# Shaping a nanobody against a bacterial tRNA-specific adenosine deaminase

The target is a tRNA-specific adenosine deaminase from Betaproteobacteria, an enzyme that converts adenosine to inosine in tRNA. The site of interest is a largely helical surface with an adjoining strand.

Target sequence: MTRPHDEWAMRLALDQAQNAWLAGEVPVGAVILYQGQVLATGYNRPITTHDPTAHAEIVALRHAAALKSNYRLPDCELFVTLEPCAMCAMALMHARFSRIVYATPDPKTGAAGSVVDLFAQPLLNHHTQIEGGVLADPAARLLRDFFAERRAQARERRALRSGQAAPIPVGEAIELHDGPFEPSKEHP

Starting nanobody (VHH): EVQLVESGGGLVQPGGSLRLSCAASGFKLRYYPMSWVRQAPGKGLEWIGRIDGFGVIEYNPSLESLVTISRDNSKNTLYLQMNSLRAEDTATYYCARERLLEGPLEYVIDYWGQGTTVTVSS

Residues are numbered sequentially along each chain, without an antibody numbering scheme. All structures and outcomes come from computational assessment of the interface, not from experiment. Each round makes one or more replacements in the working design, the best variant so far, and is judged against it. The starting nanobody has no reliable predicted placement on the target, so we begin without contacts to reason from.

## Side chains across the three binding loops

Round 1 makes Y107H in CDR3, and the variant ranks worse. Histidine keeps a ring that can hydrogen bond, but it is smaller and more polar than tyrosine. Neither version docks convincingly, so contacts cannot explain the difference, and Y107 stays.

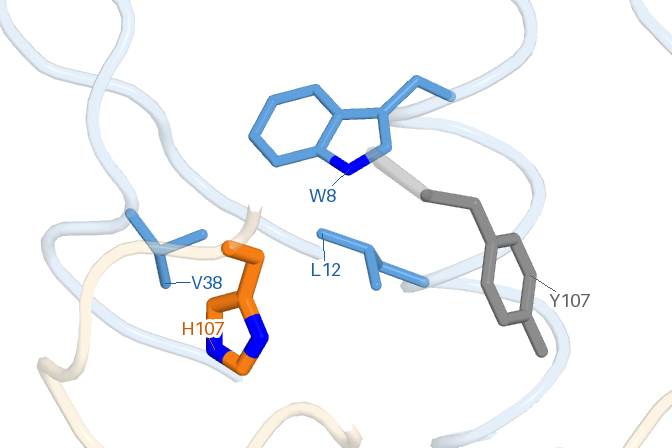
Y107H is shown with the old binder laid onto the new pose, the old side chain in gray, the new one in orange and target residues W8, L12 and V38 in blue. The close-ups each come from a single predicted structure, whose polar contacts are dashed; a bond that most other predictions lack is treated as absent in the text.

In round 2, R99K in CDR3 is a predicted loss. Lysine preserves the positive charge while giving up arginine's flat guanidinium group. The placement remains uncertain, and all we learn is that keeping the charge does not make the two interchangeable.

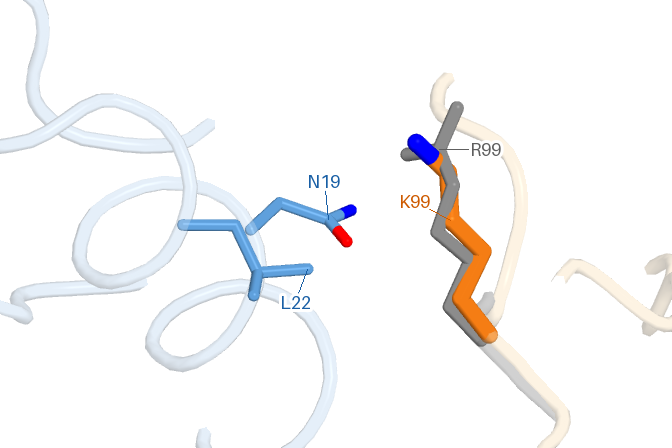
R99K is shown with target residues N19 and L22.

Round 3 combines R30Y/R99S/E102L/L105M and is predicted to diminish binding. It removes a positive charge from CDR1 and charges of both signs from CDR3, and it exchanges a branched leucine for a more flexible methionine. With no trustworthy complex and several changes at once, none can be singled out, and the set is dropped.

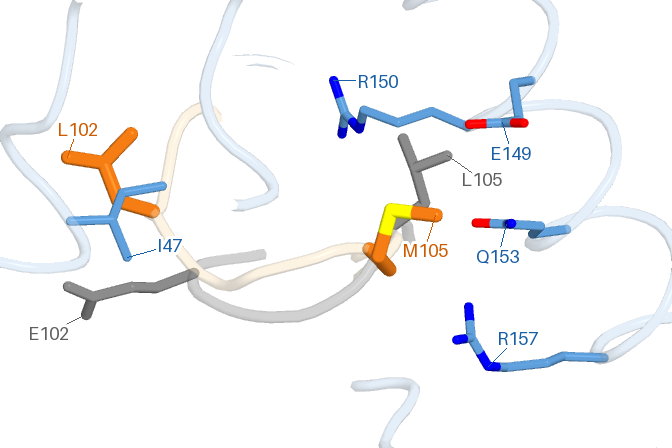
E102L and L105M are shown with target residues I47, E149, R150, Q153 and R157, with the old binder laid onto the new pose.

Y31L, in round 4, is expected to give a weaker binder. This CDR1 position stays hydrophobic but loses both its aromatic ring and its hydroxyl. Either could matter, and the unsettled pose does not tell us which.

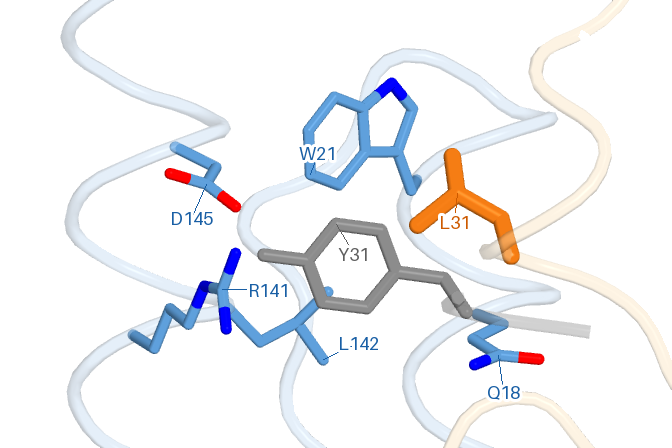
Y31L is shown with target residues Q18, W21, R141, L142 and D145.

Round 5 moves to CDR2 with D52Y, which is predicted to be damaging. A short, negatively charged side chain becomes a bulky neutral ring, so size and charge change together. The nanobody still finds no definite placement, and D52 is retained.

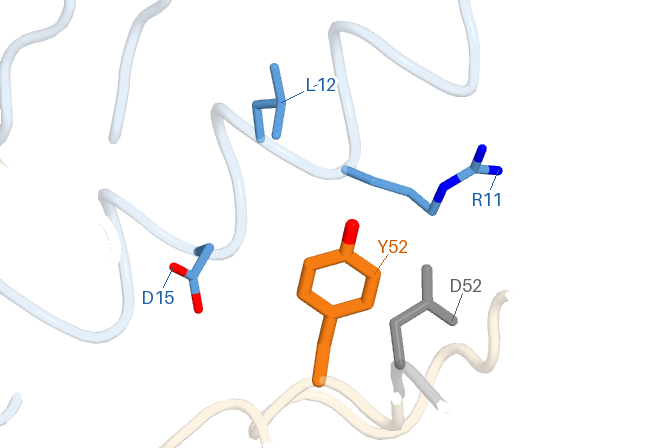
D52Y is shown with target residues R11, L12 and D15.

With E102I in round 6, the design ranks worse. A flexible acid in the middle of CDR3 gives way to a branched hydrocarbon that can form neither salt bridges nor side-chain hydrogen bonds. The glutamate may be useful, although there is no dependable contact to support that inference here.

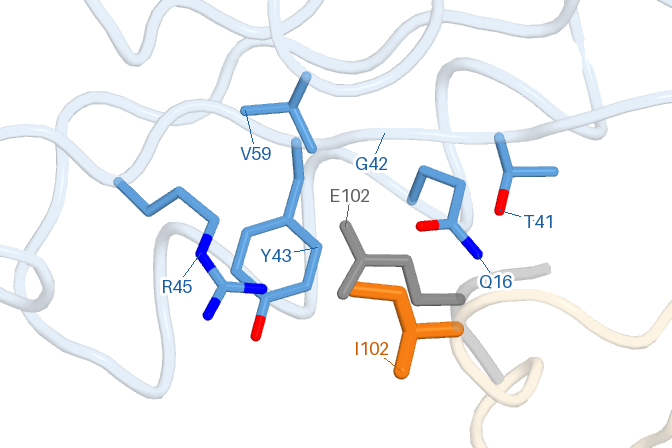
E102I is shown with target residues Q16, T41, G42, Y43, R45 and V59.

Round 7 tries L100Y in CDR3, and the result is a predicted loss. Tyrosine offers more surface than leucine, but it is flatter, longer and polar at its tip. The modelled complex is too uncertain to show why that trade is unfavorable, and leucine remains.

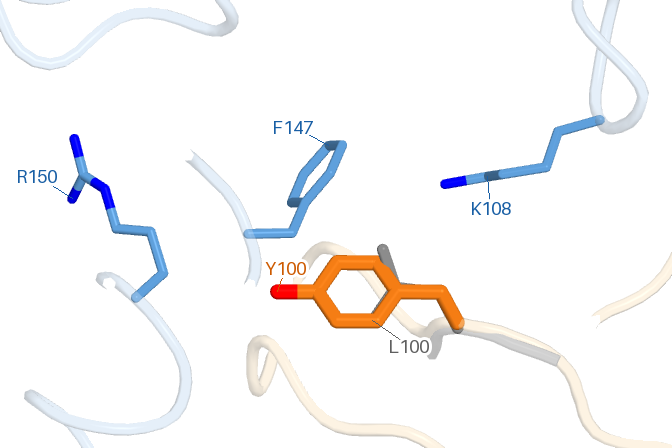
L100Y is shown with target residues K108, F147 and R150, with the old binder laid onto the new pose.

V56I/R99L/E102P/P104G, in round 8, is predicted to diminish binding. Besides slightly enlarging a CDR2 side chain, it removes two charges from CDR3 and effectively moves a proline two places earlier. That could reshape the loop, but no clear pose emerges, and the outcome belongs to the combination as a whole.

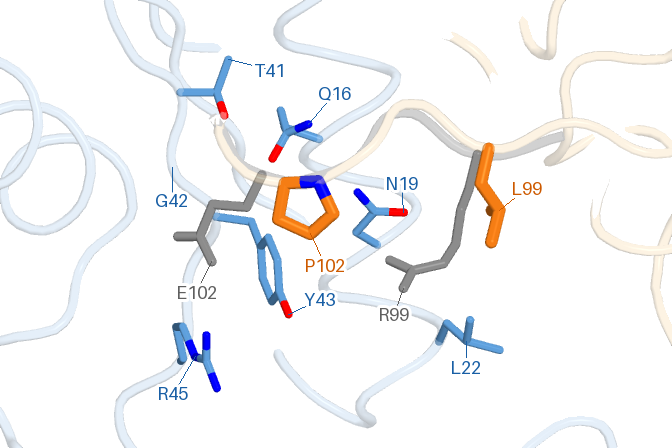
E102P and R99L are shown with target residues Q16, N19, L22, T41, G42, Y43 and R45.

Round 9 brings Y31P/Y32P/D52N/L101T, which ranks worse. Adjacent CDR1 tyrosines become prolines, which restrict the backbone and lack its amide hydrogen. CDR2 also loses a negative charge, and a CDR3 leucine becomes smaller and more polar. Without a credible placement, these effects cannot be separated.

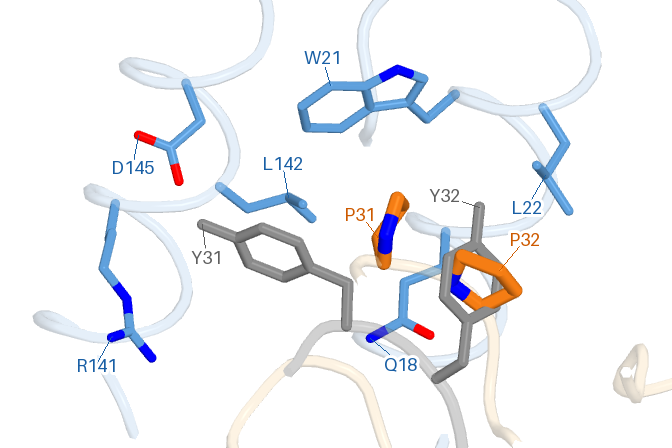
Y31P and Y32P are shown with target residues Q18, W21, L22, R141, L142 and D145.

In round 10, Y31D is predicted to be damaging. Again there are no reliable contacts to compare. Since both leucine and aspartate fall short of tyrosine at this CDR1 position, a reasonable inference is that it benefits from a large ring with a polar tip.

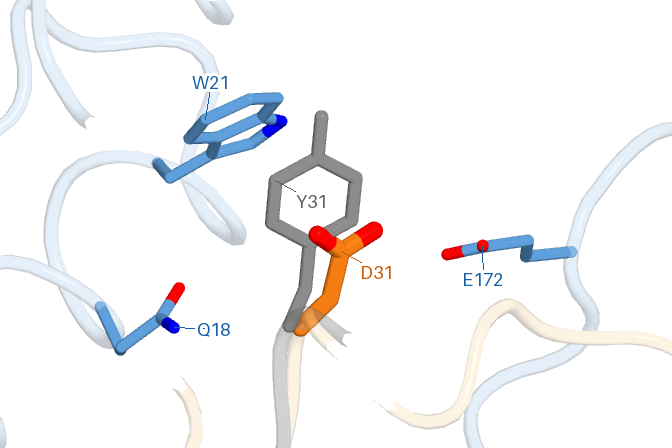
Y31D is shown with target residues Q18, W21 and E172, with the old binder laid onto the new pose.

D52L, in round 11, is expected to make a weaker binder, and its pose is also unresolved. Leucine is much nearer to aspartate in size than tyrosine is, so the missing carboxylate is the simplest explanation common to both replacements. The working design is still the starting sequence.

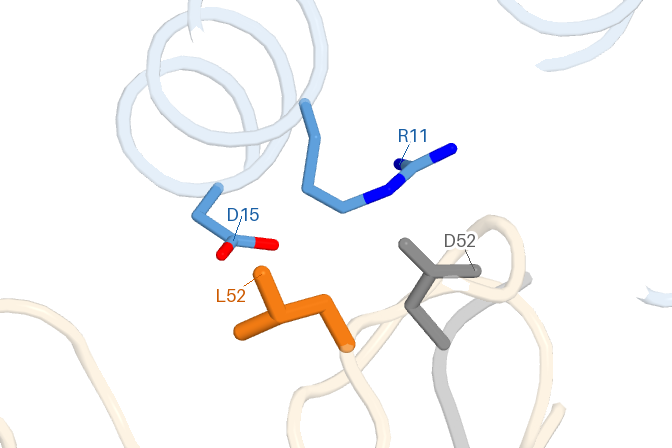
D52L is shown with target residues R11 and D15.

## The middle of CDR3 and the target's strand

Round 12 makes P104G alone, and the variant ranks far better. The nanobody now takes a well-defined predicted pose, in which G104 only grazes T41 on the target's strand. So slight a contact is unlikely to account for so large a change. More plausibly, exchanging proline's constrained backbone for glycine's permissive one lets CDR3 adopt a shape that fits the surface.

The same replacement is part of the set that ranks worse in round 8, so its companions there evidently mask its benefit. A rejected combination can contain a useful change. P104G enters the working design.

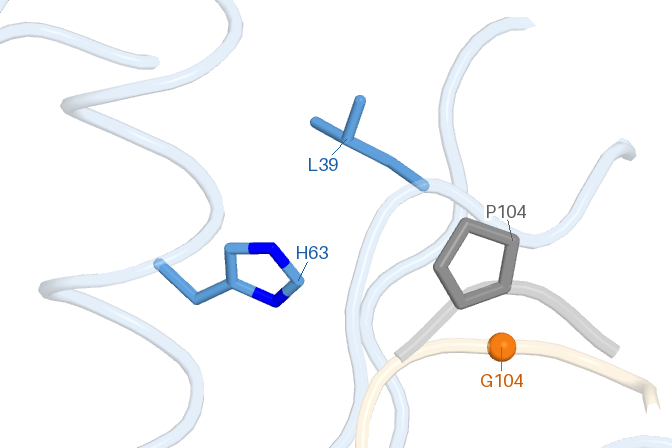
P104G is shown with target residues L39 and H63.

## CDR2 and the helical surface

In round 13, F54V gives a large predicted gain. The CDR2 phenylalanine lies against target residues R11, L14, L135 and P138, whereas the smaller valine reaches only R11 and P138.

The other loops adjust as well. Binder Y31 trades its packing against target Q18 for a backbone hydrogen bond to that residue, and the backbone of binder L100 gains a hydrogen bond to target Q16. Binder R99 shifts its packing from target N19 to L22. Local packing alone does not explain the outcome, which may reflect the whole nanobody seating differently. V54 is carried forward with G104.

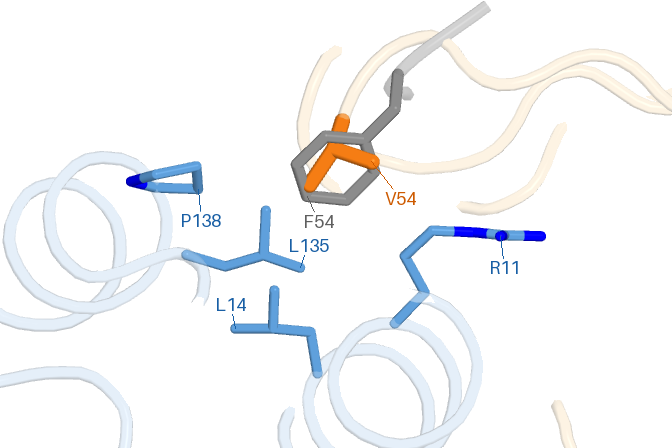
F54V is shown with target residues R11, L14, L135 and P138.

## CDR1 and its neighboring loops

Y32F, in round 14, is predicted to be tolerated, ranking about the same as the working design. The CDR1 tyrosine rests against target Q18 and L22 and hydrogen bonds to Q18. Phenylalanine loses the bond but preserves the packing, which suggests that the ring does the useful work. A hydrogen bond can add little when its partners could equally be satisfied by water. With no advantage to the change, Y32 stays.

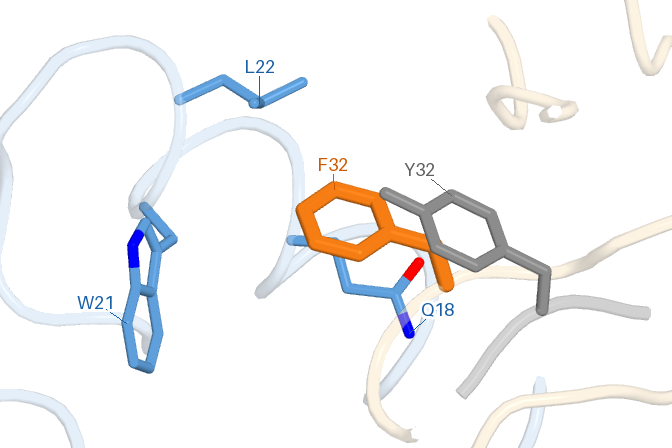
Y32F is shown with target residues Q18, W21 and L22.

Round 15 introduces P33Q/V56I/R97K/G104Y and is predicted to be severely damaging. Beforehand, binder P33 in CDR1 sits against target D15, and V56 in CDR2 against target R11. In CDR3, R97 just brushes target L22, and G104 has only marginal contact with target V38 and T41. Afterward, the nanobody has no reliable placement.

Tyrosine at 104 could remove the backbone freedom that glycine provides, and glutamine at 33 could crowd the target's helix. Neither is tested separately, so the cause remains open and the set is discarded.

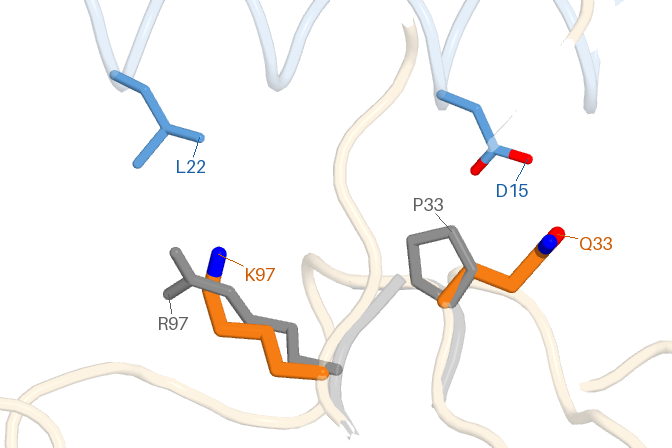
P33Q and R97K are shown with target residues D15 and L22, with the variant laid onto the earlier design's pose.

With P33H in round 16, the design ranks far worse. The compact proline lies against target D15, and with histidine the defined pose disappears. The larger side chain may not fit so near the helix, or CDR1 may depend on proline to hold its shape. Either reading also fits round 15. Proline thus has to be judged by position, since the predictions favor removing it at 104 and keeping it at 33.

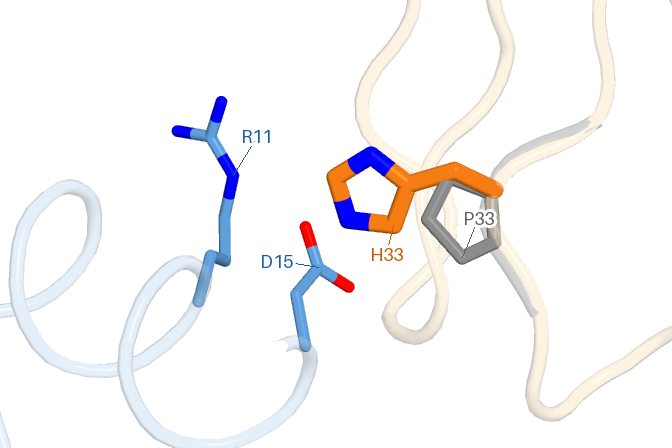
P33H is shown with target residues R11 and D15, with the variant laid onto the earlier design's pose.

Round 17 combines L29F/Y32F/V54F/R99L and is predicted to boost binding. Position 29 in CDR1 makes no consistent target contact with either side chain, so any effect there is presumably indirect. Binder F32 again keeps the packing against target Q18 and L22 without the hydrogen bond. The restored F54 regains target L14 and L135 alongside R11 and P138. In CDR3, L99 gives up arginine's hydrogen bond to target N19 but stays against L22, a natural pairing of two nonpolar side chains.

Elsewhere, binder K28 and Y31 settle against target W21, and binder G103 forms a backbone-to-backbone hydrogen bond with target T41. K28 loses its salt bridge to target D145, and Y31 its backbone hydrogen bond to target Q18.

No single replacement can take the credit. In particular, phenylalanine ranks far below valine at position 54 in round 13, so it may suit its new surroundings better, or the other changes may outweigh its cost. All four replacements are kept.

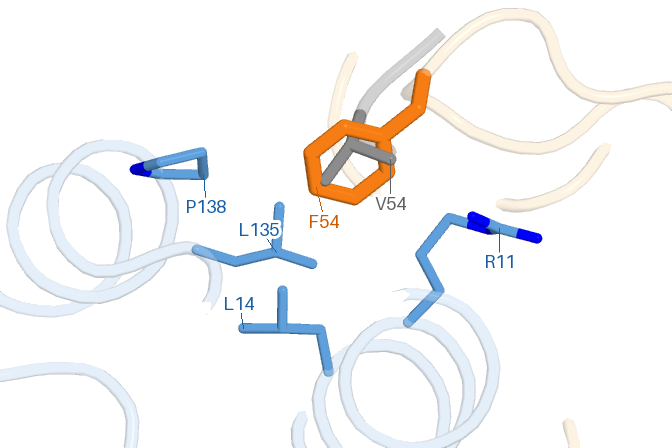
V54F is shown with target residues R11, L14, L135 and P138.

## The whole interface

The round 17 design is the best overall. It ranks far better than the start, has a confidently predicted interface, and differs from the starting sequence by L29F/Y32F/R99L/P104G.

Final nanobody: EVQLVESGGGLVQPGGSLRLSCAASGFKFRYFPMSWVRQAPGKGLEWIGRIDGFGVIEYNPSLESLVTISRDNSKNTLYLQMNSLRAEDTATYYCARELLLEGGLEYVIDYWGQGTTVTVSS

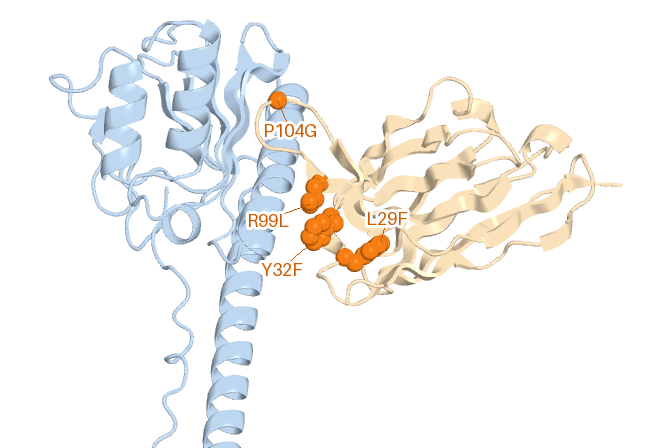
The final complex is shown with the target in pale blue, the binder in pale orange and the side chains that differ from the start as orange spheres.

Along the target's helices, the predictions favor aromatic and aliphatic side chains with a few well-placed polar groups. Binder Y31 lies against target Q18, W21, L142 and D145 and hydrogen bonds to D145, which fits its advantage over leucine and aspartate. Position 32 accepts either tyrosine or phenylalanine, and it shares target L22 with binder L99. Target D15 is covered by binder P33, L100 and Y107, with the tyrosine also supplying a hydrogen bond. The backbone of L100 bonds to target Q16 and N19, and that of L101 to Q16.

Acidic side chains are favored opposite two of the target's arginines. Binder D52 forms a salt bridge with R11, while the hydrophobic F54 and V56 rest against the same residue, though the best size at 54 remains unsettled. Binder E102 pairs with target R45 and hydrogen bonds to the backbone of target Y43. Binder R30 sits near the like charge of target R141, a possible liability that no round isolates.

At the strand, the predictions favor glycine at 104, probably because it lets binder G103 bond to target T41 while L105 lies against target L12 and V38. They argue against proline at 104, histidine in place of P33, hydrophobic replacements for the acids at 52 and 102, tyrosine at 100, and the smaller side chains tried in place of Y31 and Y107.